A minibinder against rice cyclin-dependent kinases regulatory subunit 1

The target is cyclin-dependent kinases regulatory subunit 1 from rice (Oryza), a small protein that binds cyclin-dependent kinases. The sequence used may be one domain of it.

Target sequence: MGQIQYSEKYFDDTYEYRHVVLPPEVAKLLPKNRLLSENEWRAIGVQQSRGWVHYAIHRPEPHIMLFRRPLNFQQQQEAAAAAAAQMLPK

The binder is a 64-residue minibinder, and its starting form was as follows.

Starting binder sequence: MKIKWTRELYRQLKIVIWALKNGLMPKASSITFEADGYKFKREDFEEIEKELEKRKEEFEKENQ

Co-folded model of the target and the binder:
Amino acid sequence: MGQIQYSEKYFDDTYEYRHVVLPPEVAKLLPKNRLLSENEWRAIGVQQSRGWVHYAIHRPEPHIMLFRRPLNFQQQQEAAAAAAAQMLPK
Amino acid sequence: MKIKWTRELYRQLKIVIWALKNGLMPKASSITFEADGYKFKREDFEEIEKELEKRKEEFEKENQ
Repeated sequence: MGQIQYSEKYFDDTYEYRHVVLPPEVAKLLPKNRLLSENEWRAIGVQQSRGWVHYAIHRPEPHIMLFRRPLNFQQQQEAAAAAAAQMLPK
Repeated sequence: MKIKWTRELYRQLKIVIWALKNGLMPKASSITFEADGYKFKREDFEEIEKELEKRKEEFEKENQ
């Protein structure tokens, strides 16, 4: 029985990246030609923090899901929370 | 380029080059890429691709 494997992060100037290796029993649940929403990849058992986007189908190795999110995601999240708090009545 | 190759680094770079060739990554000439503590520049990718090919059988045996 295999486990879902989570890679270390890698980075370019814009995004941080992670790939997730699915065992066969989970990989069977992947749609073949469709990117999954957050709710959908959580439903198949992928467990990671918010903001990760399933950005591509890696056709050479379809059991590997490709994720990325903006490098400054935590700062963007903090700014959005502050903006939301400003709009809410105290 | 002086890199300690691992299966994880191999896969990360293979995915990156695949994504770049398929138009899925920023195409800016200033791509600086970091993986496993190593930094790569756009001009390094041709050499990286050759290194990946050399190591294909070593790191992809399980996927045969």

The site on the target combines a strand surface with the loops beside it. The strands present Y15, Y17, H19, I64, L66 and R68. One loop runs from S7 to T14 and includes two acids, D12 and D13; another contributes Y55, A56, I57 and H58, with E61 close by.

In the starting model, the binder's helix 1 crossed the strands. Its I15 and W18 lay against H58 and L66, R11 formed a salt bridge with E61, and Q12 and V16 met Y10. The binder's loop and first strand, residues 24 to 34, covered the target's tyrosines and the F11 region.

All structures and all outcomes here are computed, with binding judged from modelled complexes; nothing was measured. Each trial was compared with the best design so far.

Trial 1. The change was R11M, in the middle of the binder's helix 1. Its predicted affinity increased relative to the starting design, so it was carried forward. R11 had rested on the target's H19 and I64 and paired its positive charge with E61. M11 gave up that salt bridge and touched the same three residues only lightly, while the binder's E60 now sat near E61, acid beside acid. These contacts do not explain the gain.

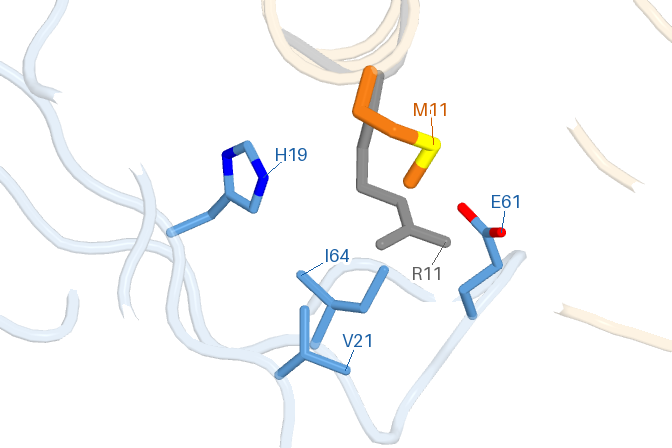
Close-up of R11M, with the old side chain in gray, the new one in orange and target residues H19, V21, E61 and I64 in blue. In every panel, a dashed line is a polar contact in that particular model; the description keeps to bonds found in a majority of the models.

Trial 2. Two neighbors changed together: F33L on the binder's first strand and E34I in the loop after it. In silico, the affinity of this variant declined relative to the best design so far, and the changes were dropped. F33 had contacted the target's D12, whereas L33 moved to Y10. Residue 34 exchanged its backbone hydrogen bond with F11 for one with K9. That shift in pairing may have contributed, but the trial cannot say which change did the harm.

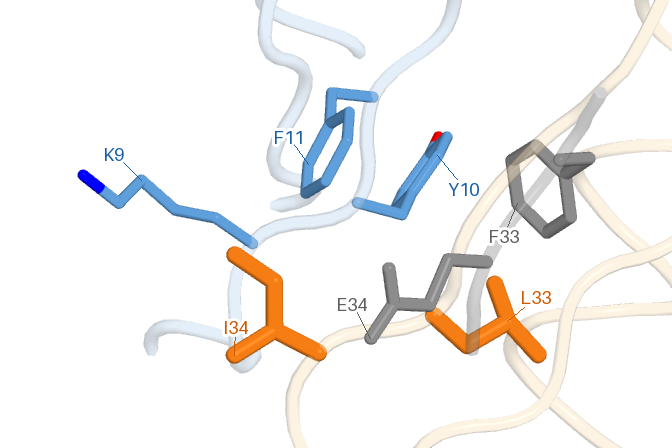
Close-up of F33L and E34I, with the old binder laid onto the new pose and target residues K9, Y10 and F11 drawn.

Trial 3. I15F, on the helix face toward the target, was combined with A28P in the loop. For this pair, predicted binding to the target was higher, and both changes were kept. I15 had covered H19, H58 and L66; the larger F15 kept all three and added I64. Position 28 had no steady contact before or after. Greater nonpolar coverage by F15 is a likely reason, though A28P was never tested apart from it.

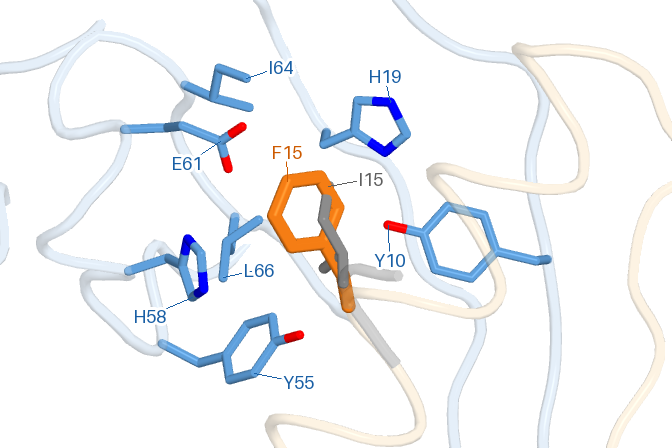
Close-up of I15F, with target residues Y10, H19, Y55, H58, E61, I64 and L66 drawn.

Trial 4. The single change was E34P, in the loop after the first strand. Against the target, this variant was predicted to perform better than the best design so far, and it replaced it. E34 had shared a backbone hydrogen bond with F11; P34 lost the bond, as a residue without a backbone N–H might, but still lay against F11. Nearby, P28 reached D12 and S29 gained a hydrogen bond to D13, while I31 and T32 lost theirs to D13. With contacts both won and lost, the cause of the gain stays open.

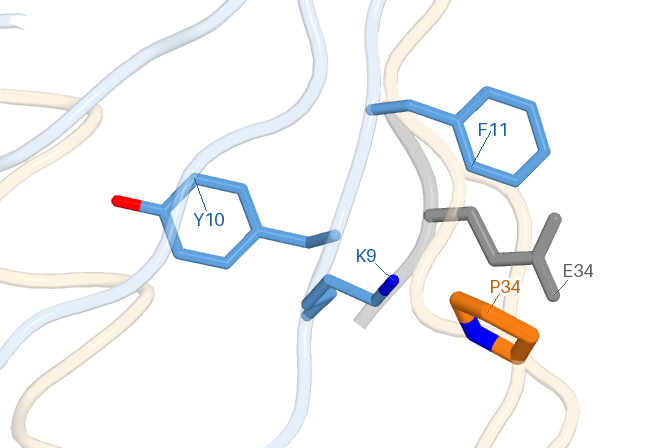
Close-up of E34P, with the old binder laid onto the new pose and target residues K9, Y10 and F11 drawn.

Trial 5. W18V changed a helix 1 residue at the loop holding A56 to H58. The predicted result was a loss of affinity, and W18 was retained. The tryptophan had spread over A56, I57, H58 and L66, while V18 kept only H58. L24 picked up a contact with Y55, but this did not make up the difference. The smaller side chain probably left too much of the nonpolar surface uncovered.

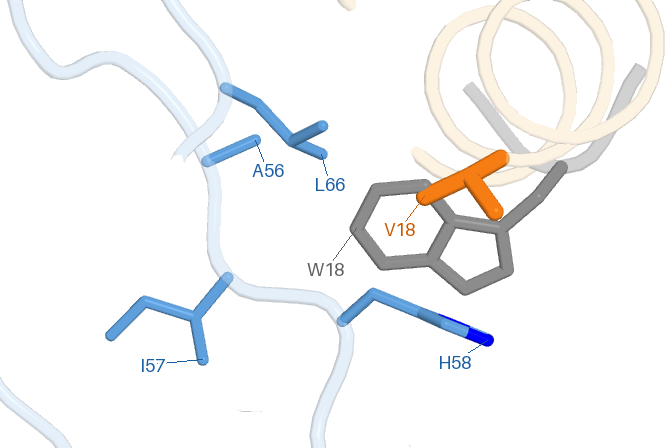
Close-up of W18V, with target residues A56, I57, H58 and L66 drawn.

Trial 6. M25A in the loop was made together with F33V on the first strand. Compared with the best design so far, the pair was predicted to reduce affinity for the target by a large margin, and it was rejected. M25 had covered Y17, and F33 had covered Y10; the smaller A25 and V33 made only slight contact with those tyrosines. Lost side-chain bulk is a reasonable explanation, but the two positions cannot be separated here.

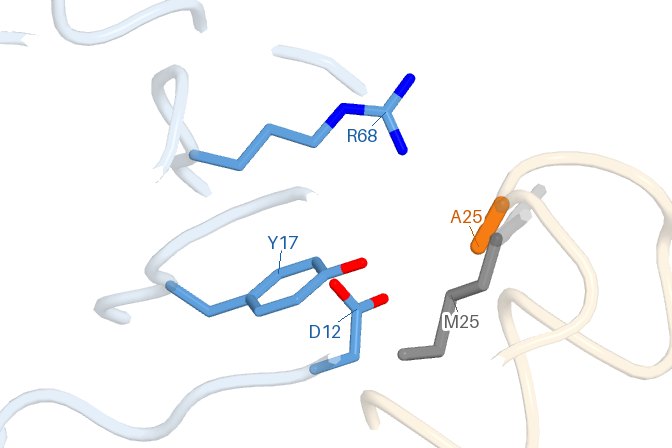
Close-up of M25A, with target residues D12, Y17 and R68 drawn.

Trial 7. Q12N on helix 1 was paired with F33Y on the first strand. The variant's predicted affinity decreased greatly relative to the best design so far, which stayed in place. Q12 had bonded through its side chain to the backbone of the target's E8; the shorter N12 lost that bond and made one to H19, still touching Y10. Y33 also stayed on Y10, now with an added polar hydroxyl. Neither change can be blamed alone.

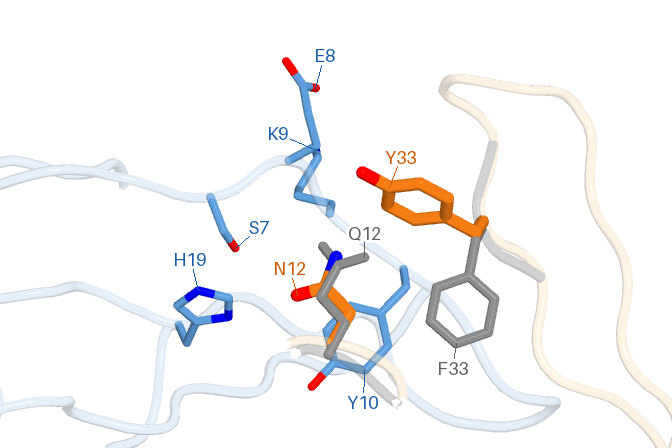
Close-up of Q12N and F33Y, with target residues S7, E8, K9, Y10 and H19 drawn.

Trial 8. Q12Y tested a large aromatic residue at the same helix position. In silico, its affinity declined sharply, and Q12 was kept. Y12 actually gained contacts, reaching S7 and H19 as well as Y10, and it retained a hydrogen bond to the backbone of the target's E8. The binder's own E8, one helical turn earlier, lost its contacts with S7 and E8 of the target. The added bulk may fit poorly here, but the contacts do not account for so large a drop.

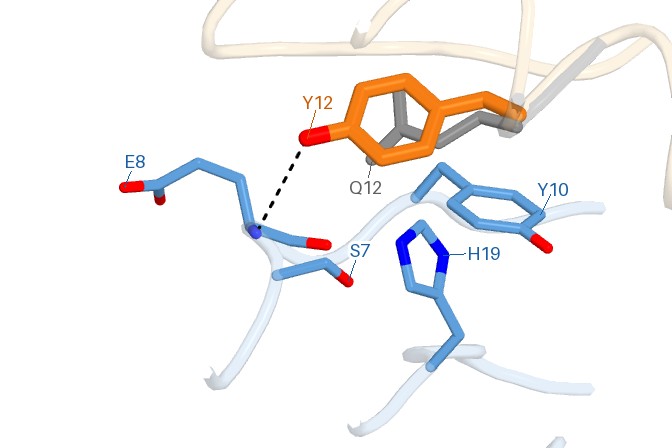
Close-up of Q12Y, with target residues S7, E8, Y10 and H19 drawn.

Trial 9. F33L was made alone. Predicted binding to the target was much lower, and F33 remained. L33 still lay against Y10, I31 gained a contact with D12, and N63 gained a hydrogen bond to E61, yet none of this rescued the design. Leucine lacks the aromatic ring that phenylalanine sets against the target's tyrosine, and that is the likeliest loss.

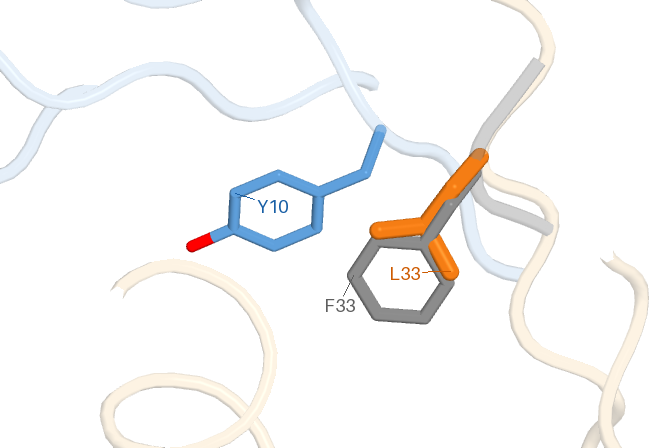
Close-up of F33L, with target residue Y10 drawn.

Trial 10. N63D lies near the end of the binder's helix 2. Against the target, the variant was predicted to perform on par with the best design so far, and it was not carried forward. N63 had only grazed E61, and D63 had no steady contact. An acid offers nothing to an acidic neighbor, but there was little contact here to lose.

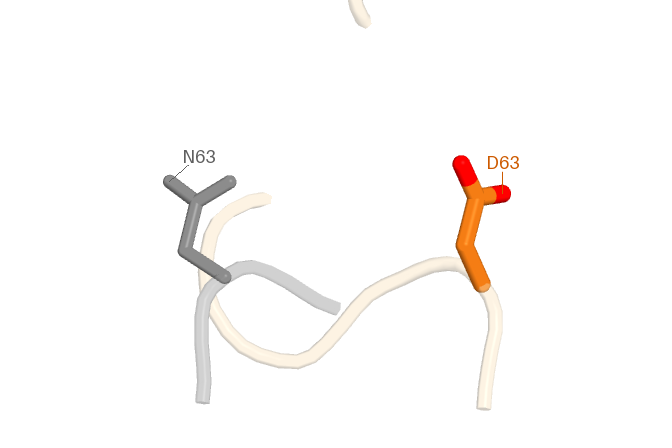
Close-up of N63D, with the old binder laid onto the new pose and no target residue near enough to be drawn.

Trial 11. M11R restored the original helix residue, and P34G changed the loop. The predicted result was a large loss of affinity, and both changes were discarded. R11 rested on H19 but did not re-form its salt bridge with E61. G34 made a backbone hydrogen bond with K9 in place of proline's contact with F11, and T32 also came away from F11. Weaker cover over F11 may have contributed, though the two changes remain entangled.

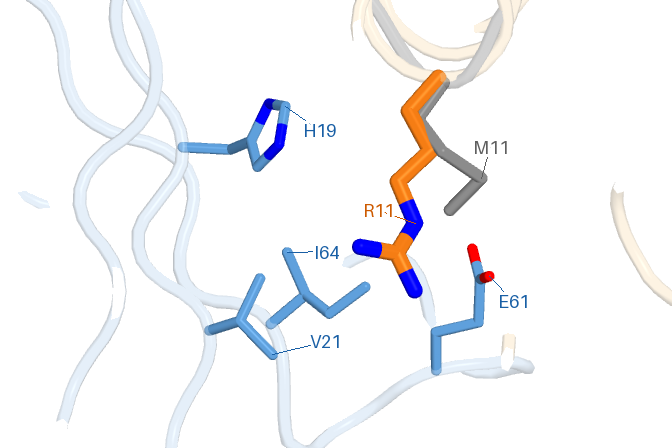
Close-up of M11R, with target residues H19, V21, E61 and I64 drawn.

Trial 12. I31V and T32M altered two adjacent residues of the first strand. Compared with the best design so far, the pair was predicted to preserve affinity, and it was not adopted. V31 kept the light touch of I31 on Y10, F11 and D12. M32 kept the backbone hydrogen bond with F11 but lost the side-chain contact. The preserved backbone pairing may be why so little changed.

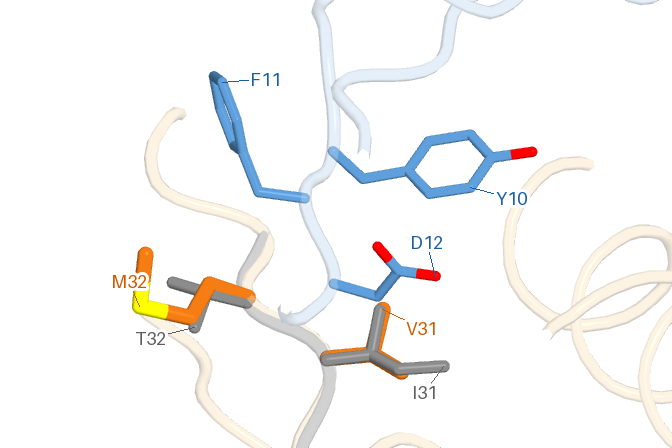
Close-up of I31V and T32M, with target residues Y10, F11 and D12 drawn.

Trial 13. E8A removed an acid from the start of helix 1. Its predicted affinity matched that of the best design so far, which stayed unchanged. The binder's E8 had touched S7 and E8 of the target and hydrogen-bonded to the latter's backbone; A8 had no steady contact. Since two acids had faced each other, relief of their repulsion may have offset the lost bond.

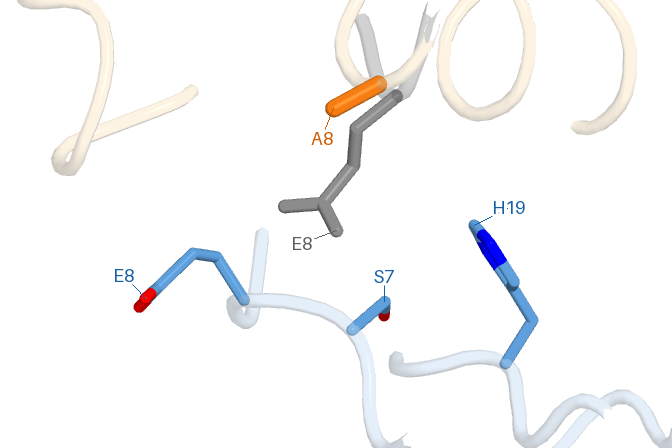
Close-up of E8A, with target residues S7, E8 and H19 drawn.

Trial 14. W18N on helix 1 was joined by S30R on the first strand. In silico, affinity declined by a large margin, and the pair was rejected. W18 had covered A56, I57, H58 and L66, while S30 had only brushed F11, D12 and D13. Neither new side chain could be placed reliably, so their contacts cannot be read. Small, polar asparagine is a poor match for the surface tryptophan had covered, but the share due to S30R is unknown.

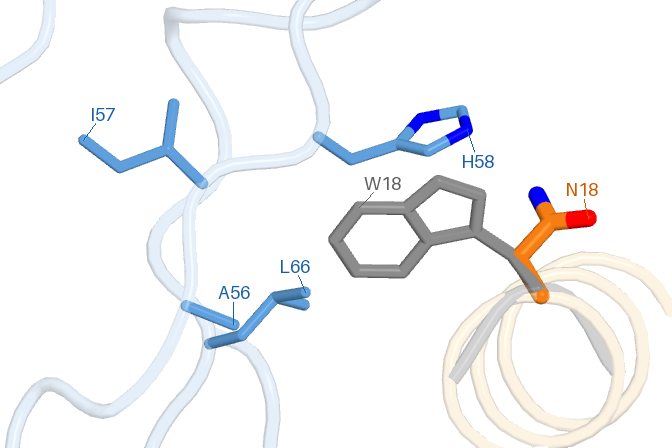
Close-up of W18N, with the variant laid onto the earlier design's pose and target residues A56, I57, H58 and L66 drawn.

Trial 15. S29E placed an acid in the loop facing D13. Predicted binding to the target held steady, and S29 was kept. The serine had hydrogen-bonded to D13 through both its backbone and its side chain; E29 had no steady contact. Losing those bonds beside a like charge might have been expected to cost something, and the contacts do not show why it did not.

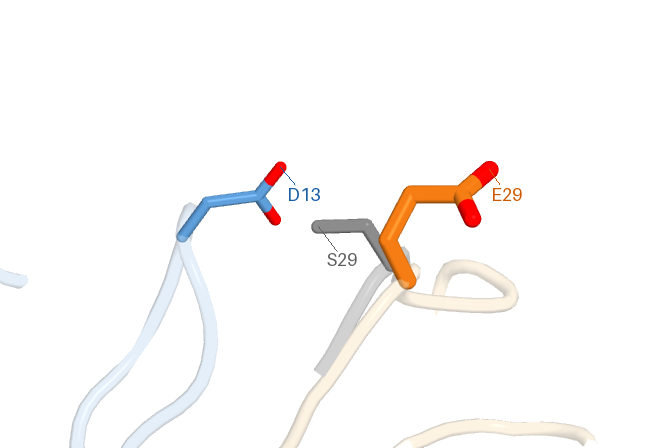
Close-up of S29E, with target residue D13 drawn.

Trial 16. Q12K put a positive charge at the helix position facing Y10. Against the target, the variant was predicted to perform on par with the best design so far, and it was not carried forward. K12 stayed against Y10 but lost the hydrogen bond to the backbone of the target's E8, and the binder's E8 lost its contacts as well. The retained contact with Y10 may have been enough.

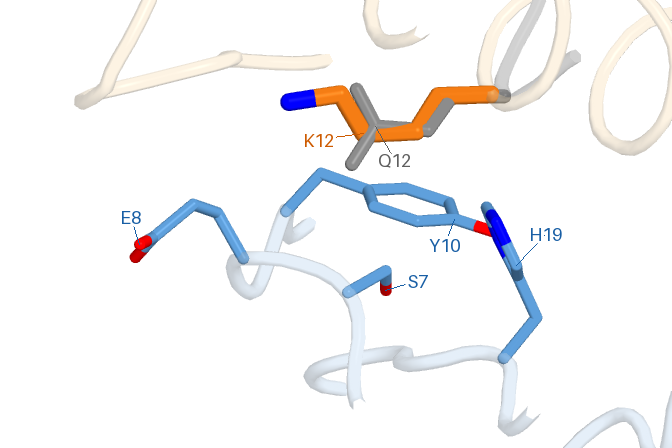
Close-up of Q12K, with target residues S7, E8, Y10 and H19 drawn.

Trial 17. L24R in the loop was combined with F33M on the first strand. The predicted result was a large loss of affinity, and neither change was kept. R24 retained its backbone hydrogen bond to R68 and added a contact with A56; M33 still met Y10. A positive charge near R68 may be unfavorable, and M33 lacks an aromatic ring, but the trial does not separate the two.

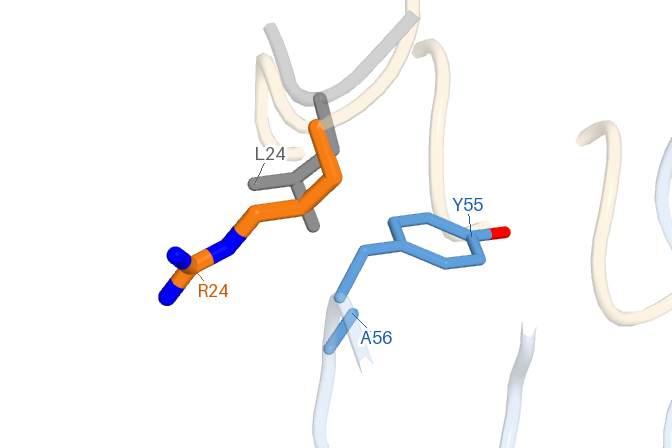
Close-up of L24R, with target residues Y55 and A56 drawn.

The best design overall was the one from trial 4, which carries R11M, I15F, A28P and E34P. It was predicted to bind far better than the starting design.

Final binder sequence: MKIKWTRELYMQLKFVIWALKNGLMPKPSSITFPADGYKFKREDFEEIEKELEKRKEEFEKENQ

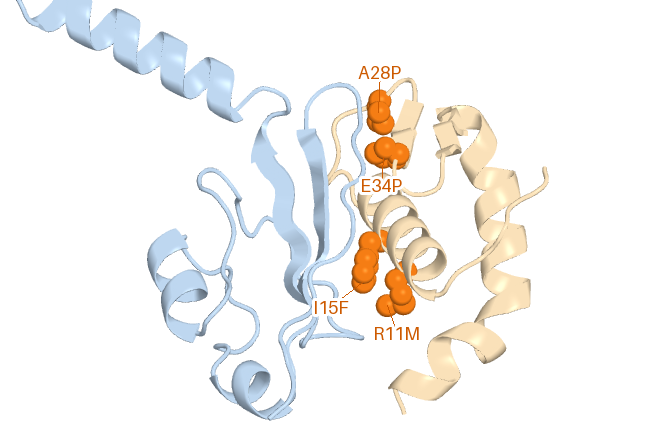
The whole final complex, with the target in pale blue, the binder in pale orange and the side chains that differ from the start as orange spheres.

What this target wants, as far as the predictions go, is broad nonpolar cover from helix 1 and an aromatic residue on the first strand. At position 18 they favor tryptophan over A56, I57, H58 and L66: valine alone was worse, and asparagine was far worse in company with S30R. At position 15 they favor phenylalanine, which reaches H19, H58, I64 and L66, although its gain came together with A28P.

Position 33 should stay phenylalanine, facing Y10. Leucine alone was far worse, and valine, tyrosine and methionine all appeared in losing pairs. Methionine at 25, over Y17, is worth keeping, though its replacement was tested only alongside F33V.

Position 12 tolerates glutamine or lysine but not tyrosine; asparagine is doubtful, having been tested only with F33Y. At position 11, methionine was favored over arginine despite the lost salt bridge. At position 34, proline was favored over glutamate, while glycine failed only in combination with M11R.

The edges are more forgiving. E8A, S29E and N63D each left predicted affinity about level, as did I31V with T32M, so these places offer room for change but no demonstrated gain. The main things to avoid are shrinking W18, replacing F33 and putting a bulky aromatic at position 12. Counting contacts is not a safe guide either: Q12Y gained some and was predicted to be far worse, while R11M lost a salt bridge and was predicted to be better.